Editing a nanobody against a Bacteroidota gliding motility-associated protein

The target was a gliding motility-associated C-terminal domain-containing protein from Bacteroidota, possibly a single domain of it. Its binding site lay mostly on strands, with hydrophobic, aromatic and charged side chains beside a short loop.

Target sequence: MIQNETEETEIRQPTFSIPNIFTPNGDNINDFFVIEQIPDIESSHLYIYNLSGRVLYEKMNYKNDWNGNHLPDGVYLYIYKFIYKGNEFIRKGTLTIKRR

Starting nanobody: QVQLQESGGGLVQAGGSLTLSCAVSGLTFSDYAFGWFRQAPGKEREFVAAIDRSGDSTYYTDSVKGRFTISRDNAKNTVFLQMNSLKPEDTAVYYCAADDEFFPQLPRREEAYDYWGQGTQVTVSS

The predicted pose of the binder on its target:
Amino acid sequence: MIQNETEETEIRQPTFSIPNIFTPNGDNINDFFVIEQIPDIESSHLYIYNLSGRVLYEKMNYKNDWNGNHLPDGVYLYIYKFIYKGNEFIRKGTLTIKRR
Amino acid sequence: QVQLQESGGGLVQAGGSLTLSCAVSGLTFSDYAFGWFRQAPGKEREFVAAIDRSGDSTYYTDSVKGRFTISRDNAKNTVFLQMNSLKPEDTAVYYCAADDEFFPQLPRREEAYDYWGQGTQVTVSS
Repeated sequence: MIQNETEETEIRQPTFSIPNIFTPNGDNINDFFVIEQIPDIESSHLYIYNLSGRVLYEKMNYKNDWNGNHLPDGVYLYIYKFIYKGNEFIRKGTLTIKRR
Repeated sequence: QVQLQESGGGLVQAGGSLTLSCAVSGLTFSDYAFGWFRQAPGKEREFVAAIDRSGDSTYYTDSVKGRFTISRDNAKNTVFLQMNSLKPEDTAVYYCAADDEFFPQLPRREEAYDYWGQGTQVTVSS
């Protein structure tokens, strides 16, 4: 049997979820900022900013293990850069930390 | 295929002026914000200026305020940097960059920019 493989020369941004809220209150429910894991992510770099644009957290190859540290409840900004199948992509959004 | 192509660089005497252009193709120009960054030899790349999607808001690093003006022409798919009163400290490679979902809180962050040009050299002699 002969399989014909078409070589992909153009890689599009993959679809996956990044939440806009998590609840790091220690109840073991949404205590971490969890980005949906998909295959073929080769590397990543997560940035978290306050609304003044100051970086508060930065992590290469994010492992879904950030609990918001001591940051107060409120709205933050994230940038998630990643390499997918040899191409760099960026996801950006807001993030609410809510313990109560 | 997204392409950003800078032009207009060159050698200029201190106190002189240059206009940089960034021709943009392969995207819907009006959906993007744009920035200019520069890198001098031996230094990290630094923010220079940014302009939002509508052109209503502009941002500048302190050392260029009053001397540089960023603008955009949506009909020509082109971003401009007018540089006046140039100083030797302005010597650098200048890069144009495009930002799909511009956060006005983050105009200075390189990591927010999706596409980059290859740069144009500006050299300011004393």

Every structure and binding change described here was computed from modelled interfaces, and none was measured. Numbering is sequential along each chain and follows no antibody scheme.

The nanobody's CDR3 loop met the target's strand residues Tyr47, Tyr49, Leu77, Ile79, Lys81, Lys92 and Gly93, along with loop residues Leu51 and Gly53. Each mutant was built on the baseline, the best design so far, and compared with it. Edited residues always belong to the nanobody and lie in CDR3 unless stated otherwise.

The first mutant had serine in place of Phe103, whose ring rested on the target's Leu77, Lys92 and Gly93. Predicted binding was sharply reduced. No reliable pose emerged, probably because a small polar side chain could not cover the surface under the ring.

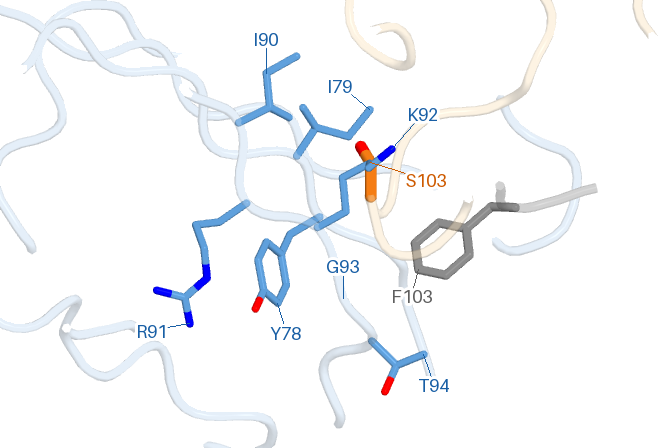
Serine in place of Phe103, overlaid on the baseline pose near target Lys92 and Gly93, with the old side chain gray, the new one orange and target residues blue. In every panel, a dashed line is a polar contact in that particular model; only those that persist from model to model count as bonds in the text.

Next came glycine in place of Gln105, which lay against the target's Leu51 and Leu77. This was predicted to weaken binding greatly. The nanobody's position became uncertain; glycine offers no side chain to pack and may also have loosened the loop.

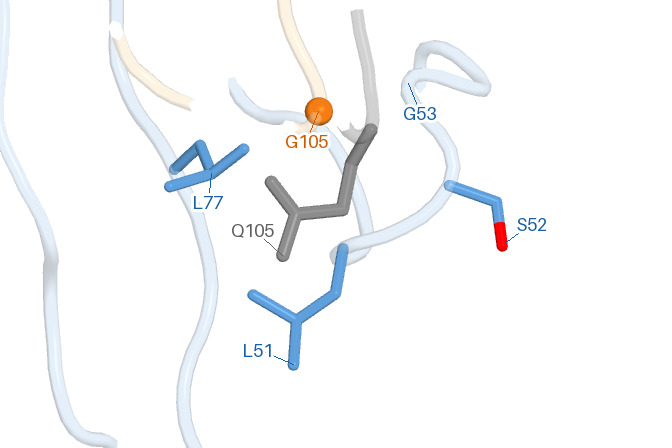
Glycine in place of Gln105, with target Leu51 and Leu77.

One mutant combined glutamate in place of Asp99, a salt-bridge partner of the target's Lys92, with arginine in place of Phe103, the ring over Leu77, Lys92 and Gly93. Predicted binding fell steeply, and no dependable pose remained. Arginine might repel the lysine and glutamate might misplace the bridge, but their effects could not be separated.

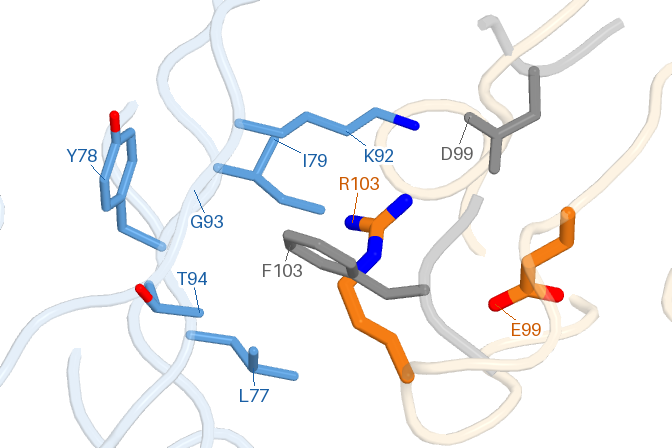
Arginine in place of Phe103 and glutamate in place of Asp99, near target Leu77 and Lys92.

Another pair put isoleucine in place of Glu101, which had a backbone hydrogen bond with the target's Lys92, and valine in place of Leu106, which nestled against Tyr49, Gly53, Leu77 and Ile79. Together they were predicted to weaken binding severely. The complex could not be modelled with confidence, and either the lost charge or valine's shorter reach could have contributed.

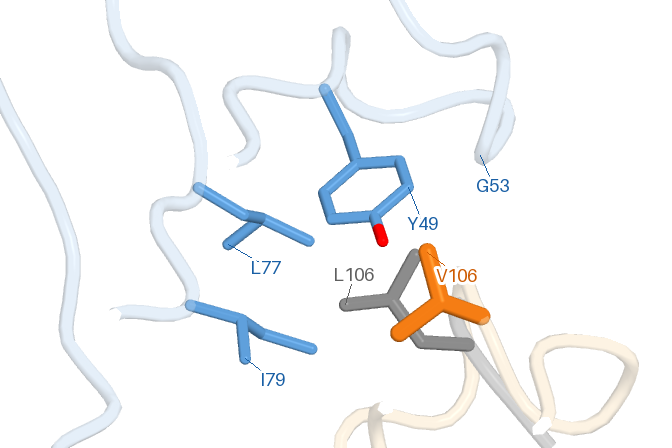
Valine in place of Leu106, with target Tyr49, Leu77 and Ile79.

Tyrosine was then tried in place of Ala112, which also had a backbone hydrogen bond with the target's Lys92. Predicted binding was much reduced. No convincing pose was found, suggesting too little room for a large ring where the backbone approached the target.

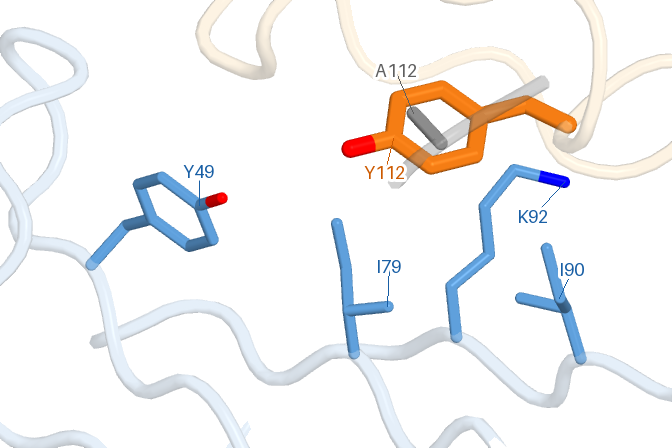
Tyrosine in place of Ala112, near target Ile79, Ile90 and Lys92.

Isoleucine in place of Leu106 changed the branching of the side chain against the target's Tyr49, Gly53, Leu77 and Ile79. It was predicted to weaken binding greatly. Isoleucine kept the other contacts but lost Leu77, so shape apparently mattered even between equally sized hydrophobic residues.

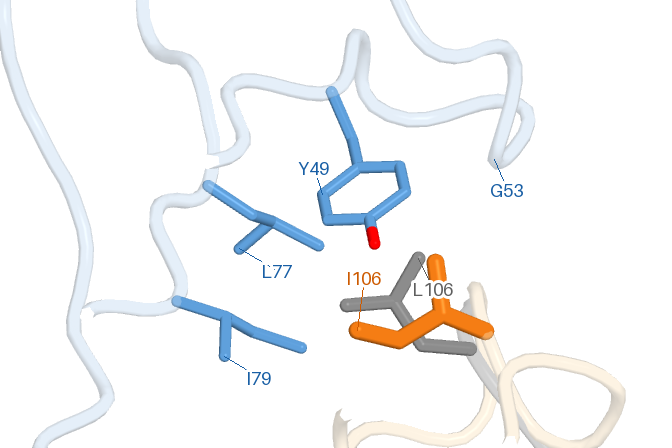
Isoleucine in place of Leu106, among target Tyr49, Gly53, Leu77 and Ile79.

Glutamine in place of Leu106 brought an amide to the same patch. Predicted binding again dropped far below the baseline. This mutant had no trustworthy pose, plausibly because a polar group would shed water there without gaining good partners.

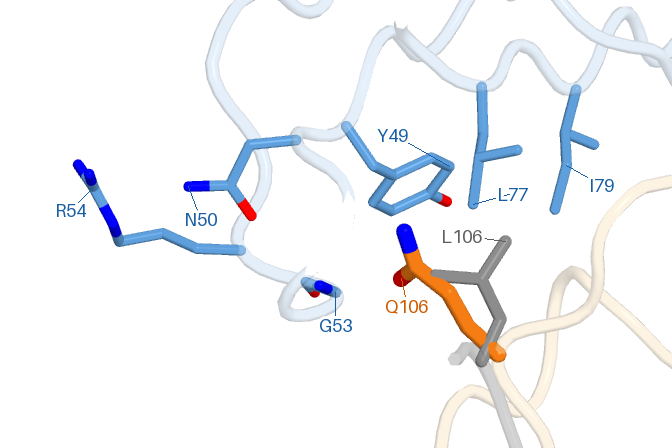
Glutamine in place of Leu106, overlaid on the baseline pose beside target Tyr49, Leu77 and Ile79.

The next mutant carried serine in place of Asp100, which only grazed the target's Lys92, and phenylalanine in place of Tyr113, which brushed Ile90. Predicted binding was greatly reduced, with no settled pose. Such faint contacts did not explain the loss, though one or both residues may have supported the loop's shape.

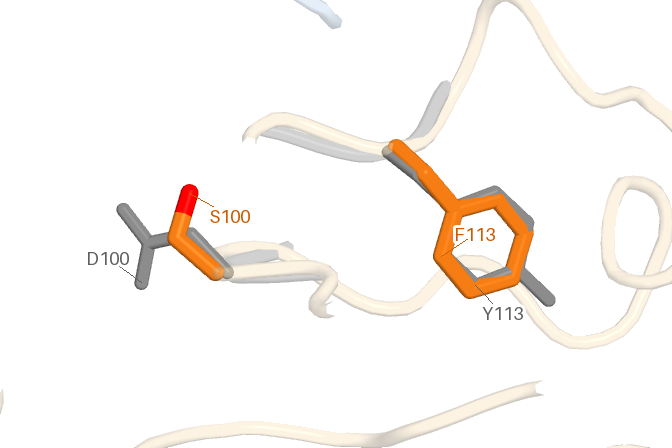
Serine in place of Asp100 and phenylalanine in place of Tyr113, with no target residue close enough to draw.

Alanine in place of Glu101 trimmed a residue linked to the target's Lys92 by a backbone hydrogen bond. The edit was predicted to weaken binding substantially, and the pose became unreliable. Alanine retains the backbone groups, so the acidic side chain may have mattered through attraction to the lysine or support of the loop.

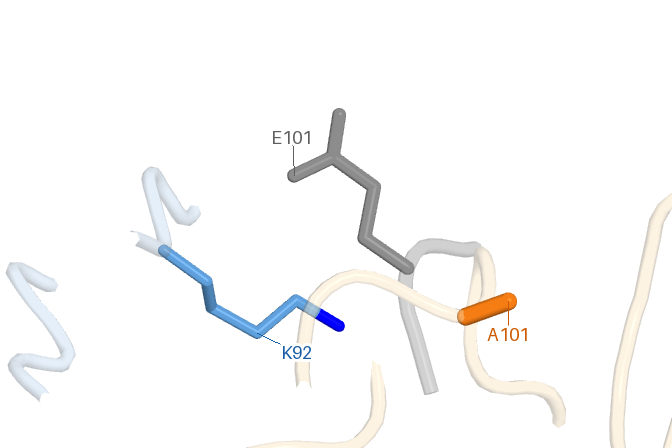
Alanine in place of Glu101, overlaid on the baseline pose near target Lys92.

In CDR2, proline went in place of Arg53, which had no consistent contact with the target. Predicted binding improved, and this mutant became the baseline. Proline made no lasting contact either, leaving the gain unexplained by the interface; a stiffer CDR2 or the removal of a positive charge might have helped.

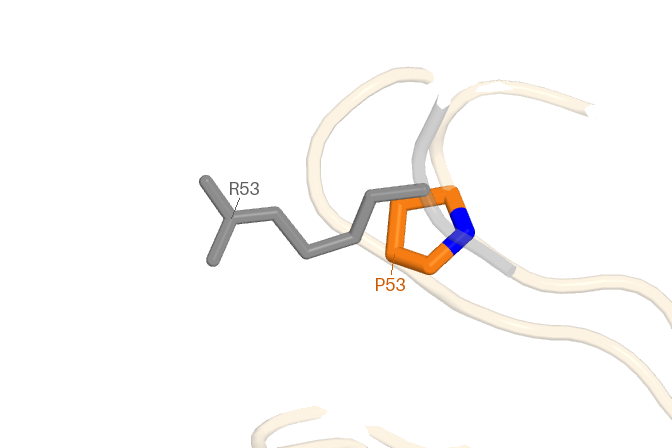
Proline in place of the nanobody's Arg53, with no target residue close enough to draw.

Tyrosine in place of Phe103 added a hydroxyl to the ring lying on the target's Leu77, Lys92 and Gly93. This was predicted to strengthen binding, and it joined Pro53 in the baseline. The contacts stayed the same and so did not account for the gain, although a more polar ring edge might suit a partly exposed position.

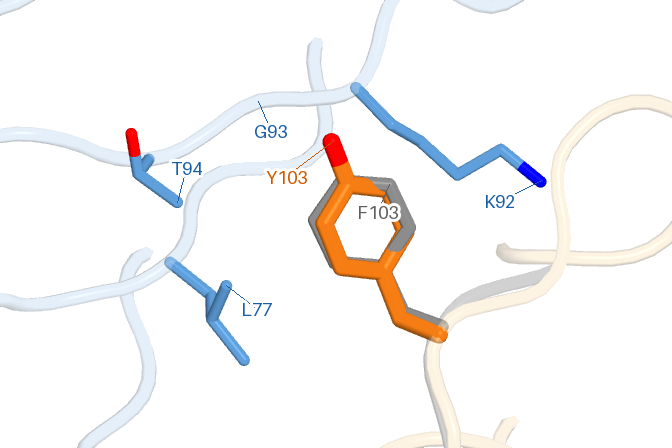
Tyrosine in place of Phe103, with target Leu77, Lys92 and Gly93.

Threonine in place of Tyr103 then offered the same target residues a hydroxyl on a short side chain. Predicted binding was heavily reduced. Only a glancing contact with Lys92 survived, suggesting that a hydroxyl was of little use without the broad ring.

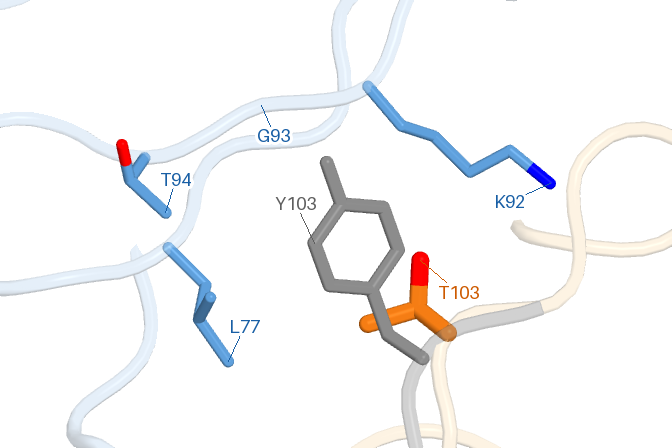
Threonine in place of Tyr103, near target Leu77, Lys92 and Gly93.

A double mutant had aspartate in place of Glu101, with its backbone hydrogen bond to the target's Lys92, and isoleucine in place of Asp114. Asp114 had formed a salt bridge with Lys92 at the start, but in this baseline it only skimmed Lys92 and Ile90. Predicted binding improved, and both edits were carried forward. Asp101 preserved the charge and hydrogen bond, while Ile114 packed against the target's Glu88 and Ile90. That added packing was a plausible cause, but neither edit was tested alone.

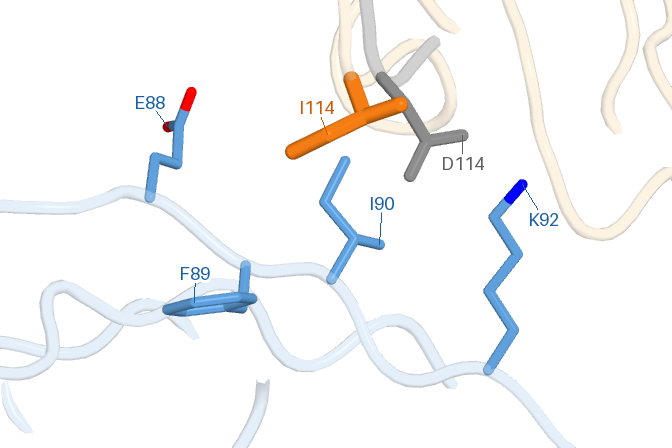
Isoleucine in place of Asp114, with target Glu88, Ile90 and Lys92.

Histidine in place of Gln105 set a ring where the glutamine had touched the target's Leu51 and Leu77. It was predicted to weaken binding considerably. Histidine kept both contacts and added a hydrogen bond to the Leu51 backbone, so the contacts did not explain the loss. An extra hydrogen bond was no guarantee of a better prediction.

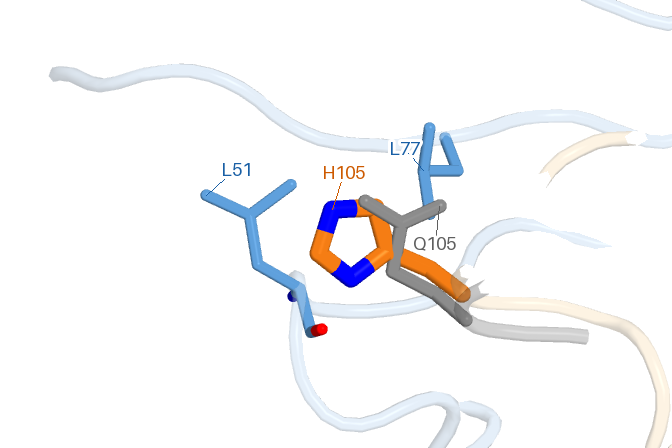
Histidine in place of Gln105, beside target Leu51 and Leu77.

Proline was put in place of Glu111, which lay against the target's Tyr47, Tyr49, Ile79 and Lys81 and hydrogen-bonded to Tyr49. Predicted binding was essentially unchanged, and the baseline kept glutamate. Proline touched only Tyr47 and Ile79, but the nanobody's Arg109 gained a hydrogen bond to the backbone of the target's Gly53, perhaps offsetting the losses.

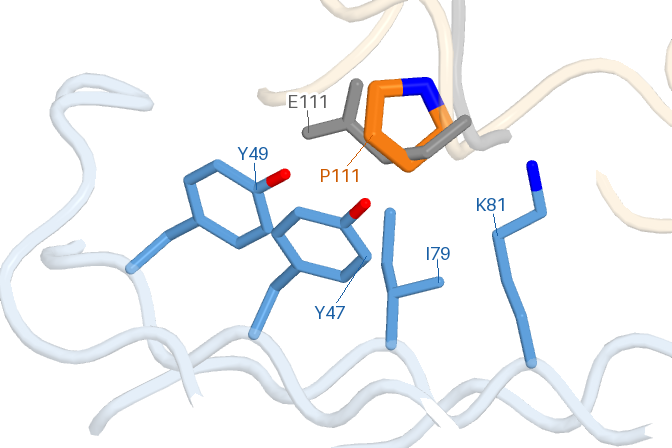
Proline in place of Glu111, with target Tyr47, Tyr49, Ile79 and Lys81.

Aspartate in place of Tyr103 brought a negative charge to the position over the target's Leu77, Lys92 and Gly93. Predicted binding was far weaker, with no credible pose. Any attraction to the lysine apparently could not replace the ring's packing.

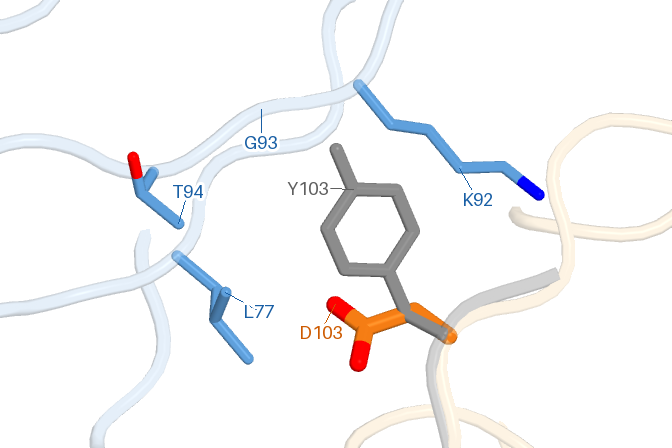
Aspartate in place of Tyr103, overlaid on the baseline pose near target Leu77 and Lys92.

Proline in place of Tyr103 presented a compact, nonaromatic ring to that surface. This edit was predicted to weaken binding greatly. Proline held on to Leu77 but lost Lys92 and Gly93, consistent with a need for a larger, flat side chain.

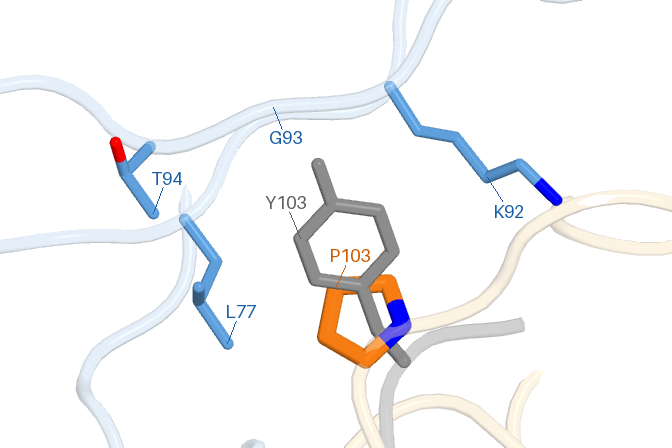
Proline in place of Tyr103, with target Leu77, Lys92 and Gly93.

The best design overall carried Pro53, Asp101, Tyr103 and Ile114. Its modelled interface was confident, and its predicted binding was much stronger than that of the starting nanobody.

Final nanobody: QVQLQESGGGLVQAGGSLTLSCAVSGLTFSDYAFGWFRQAPGKEREFVAAIDPSGDSTYYTDSVKGRFTISRDNAKNTVFLQMNSLKPEDTAVYYCAADDDFYPQLPRREEAYIYWGQGTQVTVSS

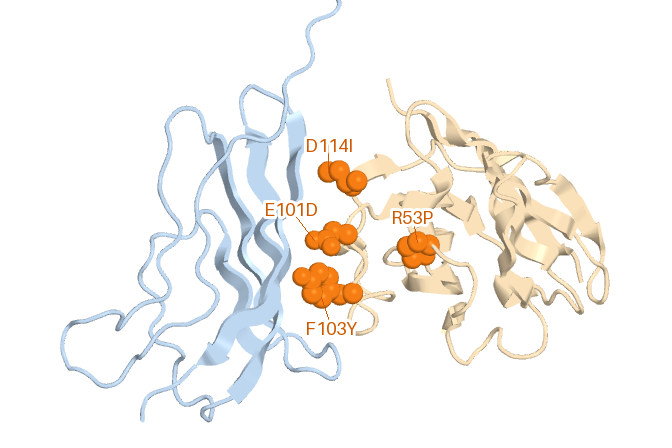
The final complex, with the target pale blue, the nanobody pale orange and side chains that differ from the start as orange spheres.

For this target, the predictions favored an aromatic ring at nanobody position 103, preferably tyrosine, over the target's Leu77, Lys92 and Gly93. They also favored leucine at 106 against Tyr49, Leu77 and Ile79, and glutamine at 105 against Leu51 and Leu77. The target's Lys92 was a hub, with a salt bridge to Asp99 and backbone hydrogen bonds involving an acidic residue at 101 and a small alanine at 112. Isoleucine at 114 added packing on Glu88 and Ile90, though its benefit was seen only alongside Asp101. Arg109 and Glu111 met the target's Tyr49, with position 111 tolerating proline, and proline was preferred at 53 in CDR2, away from the contacts.

The predictions argued against nonaromatic residues at 103, isoleucine or glutamine at 106, glycine or histidine at 105, alanine at 101 and a bulky ring at 112. They also discouraged replacing Asp100 and Tyr113 together, however little those residues touched the target.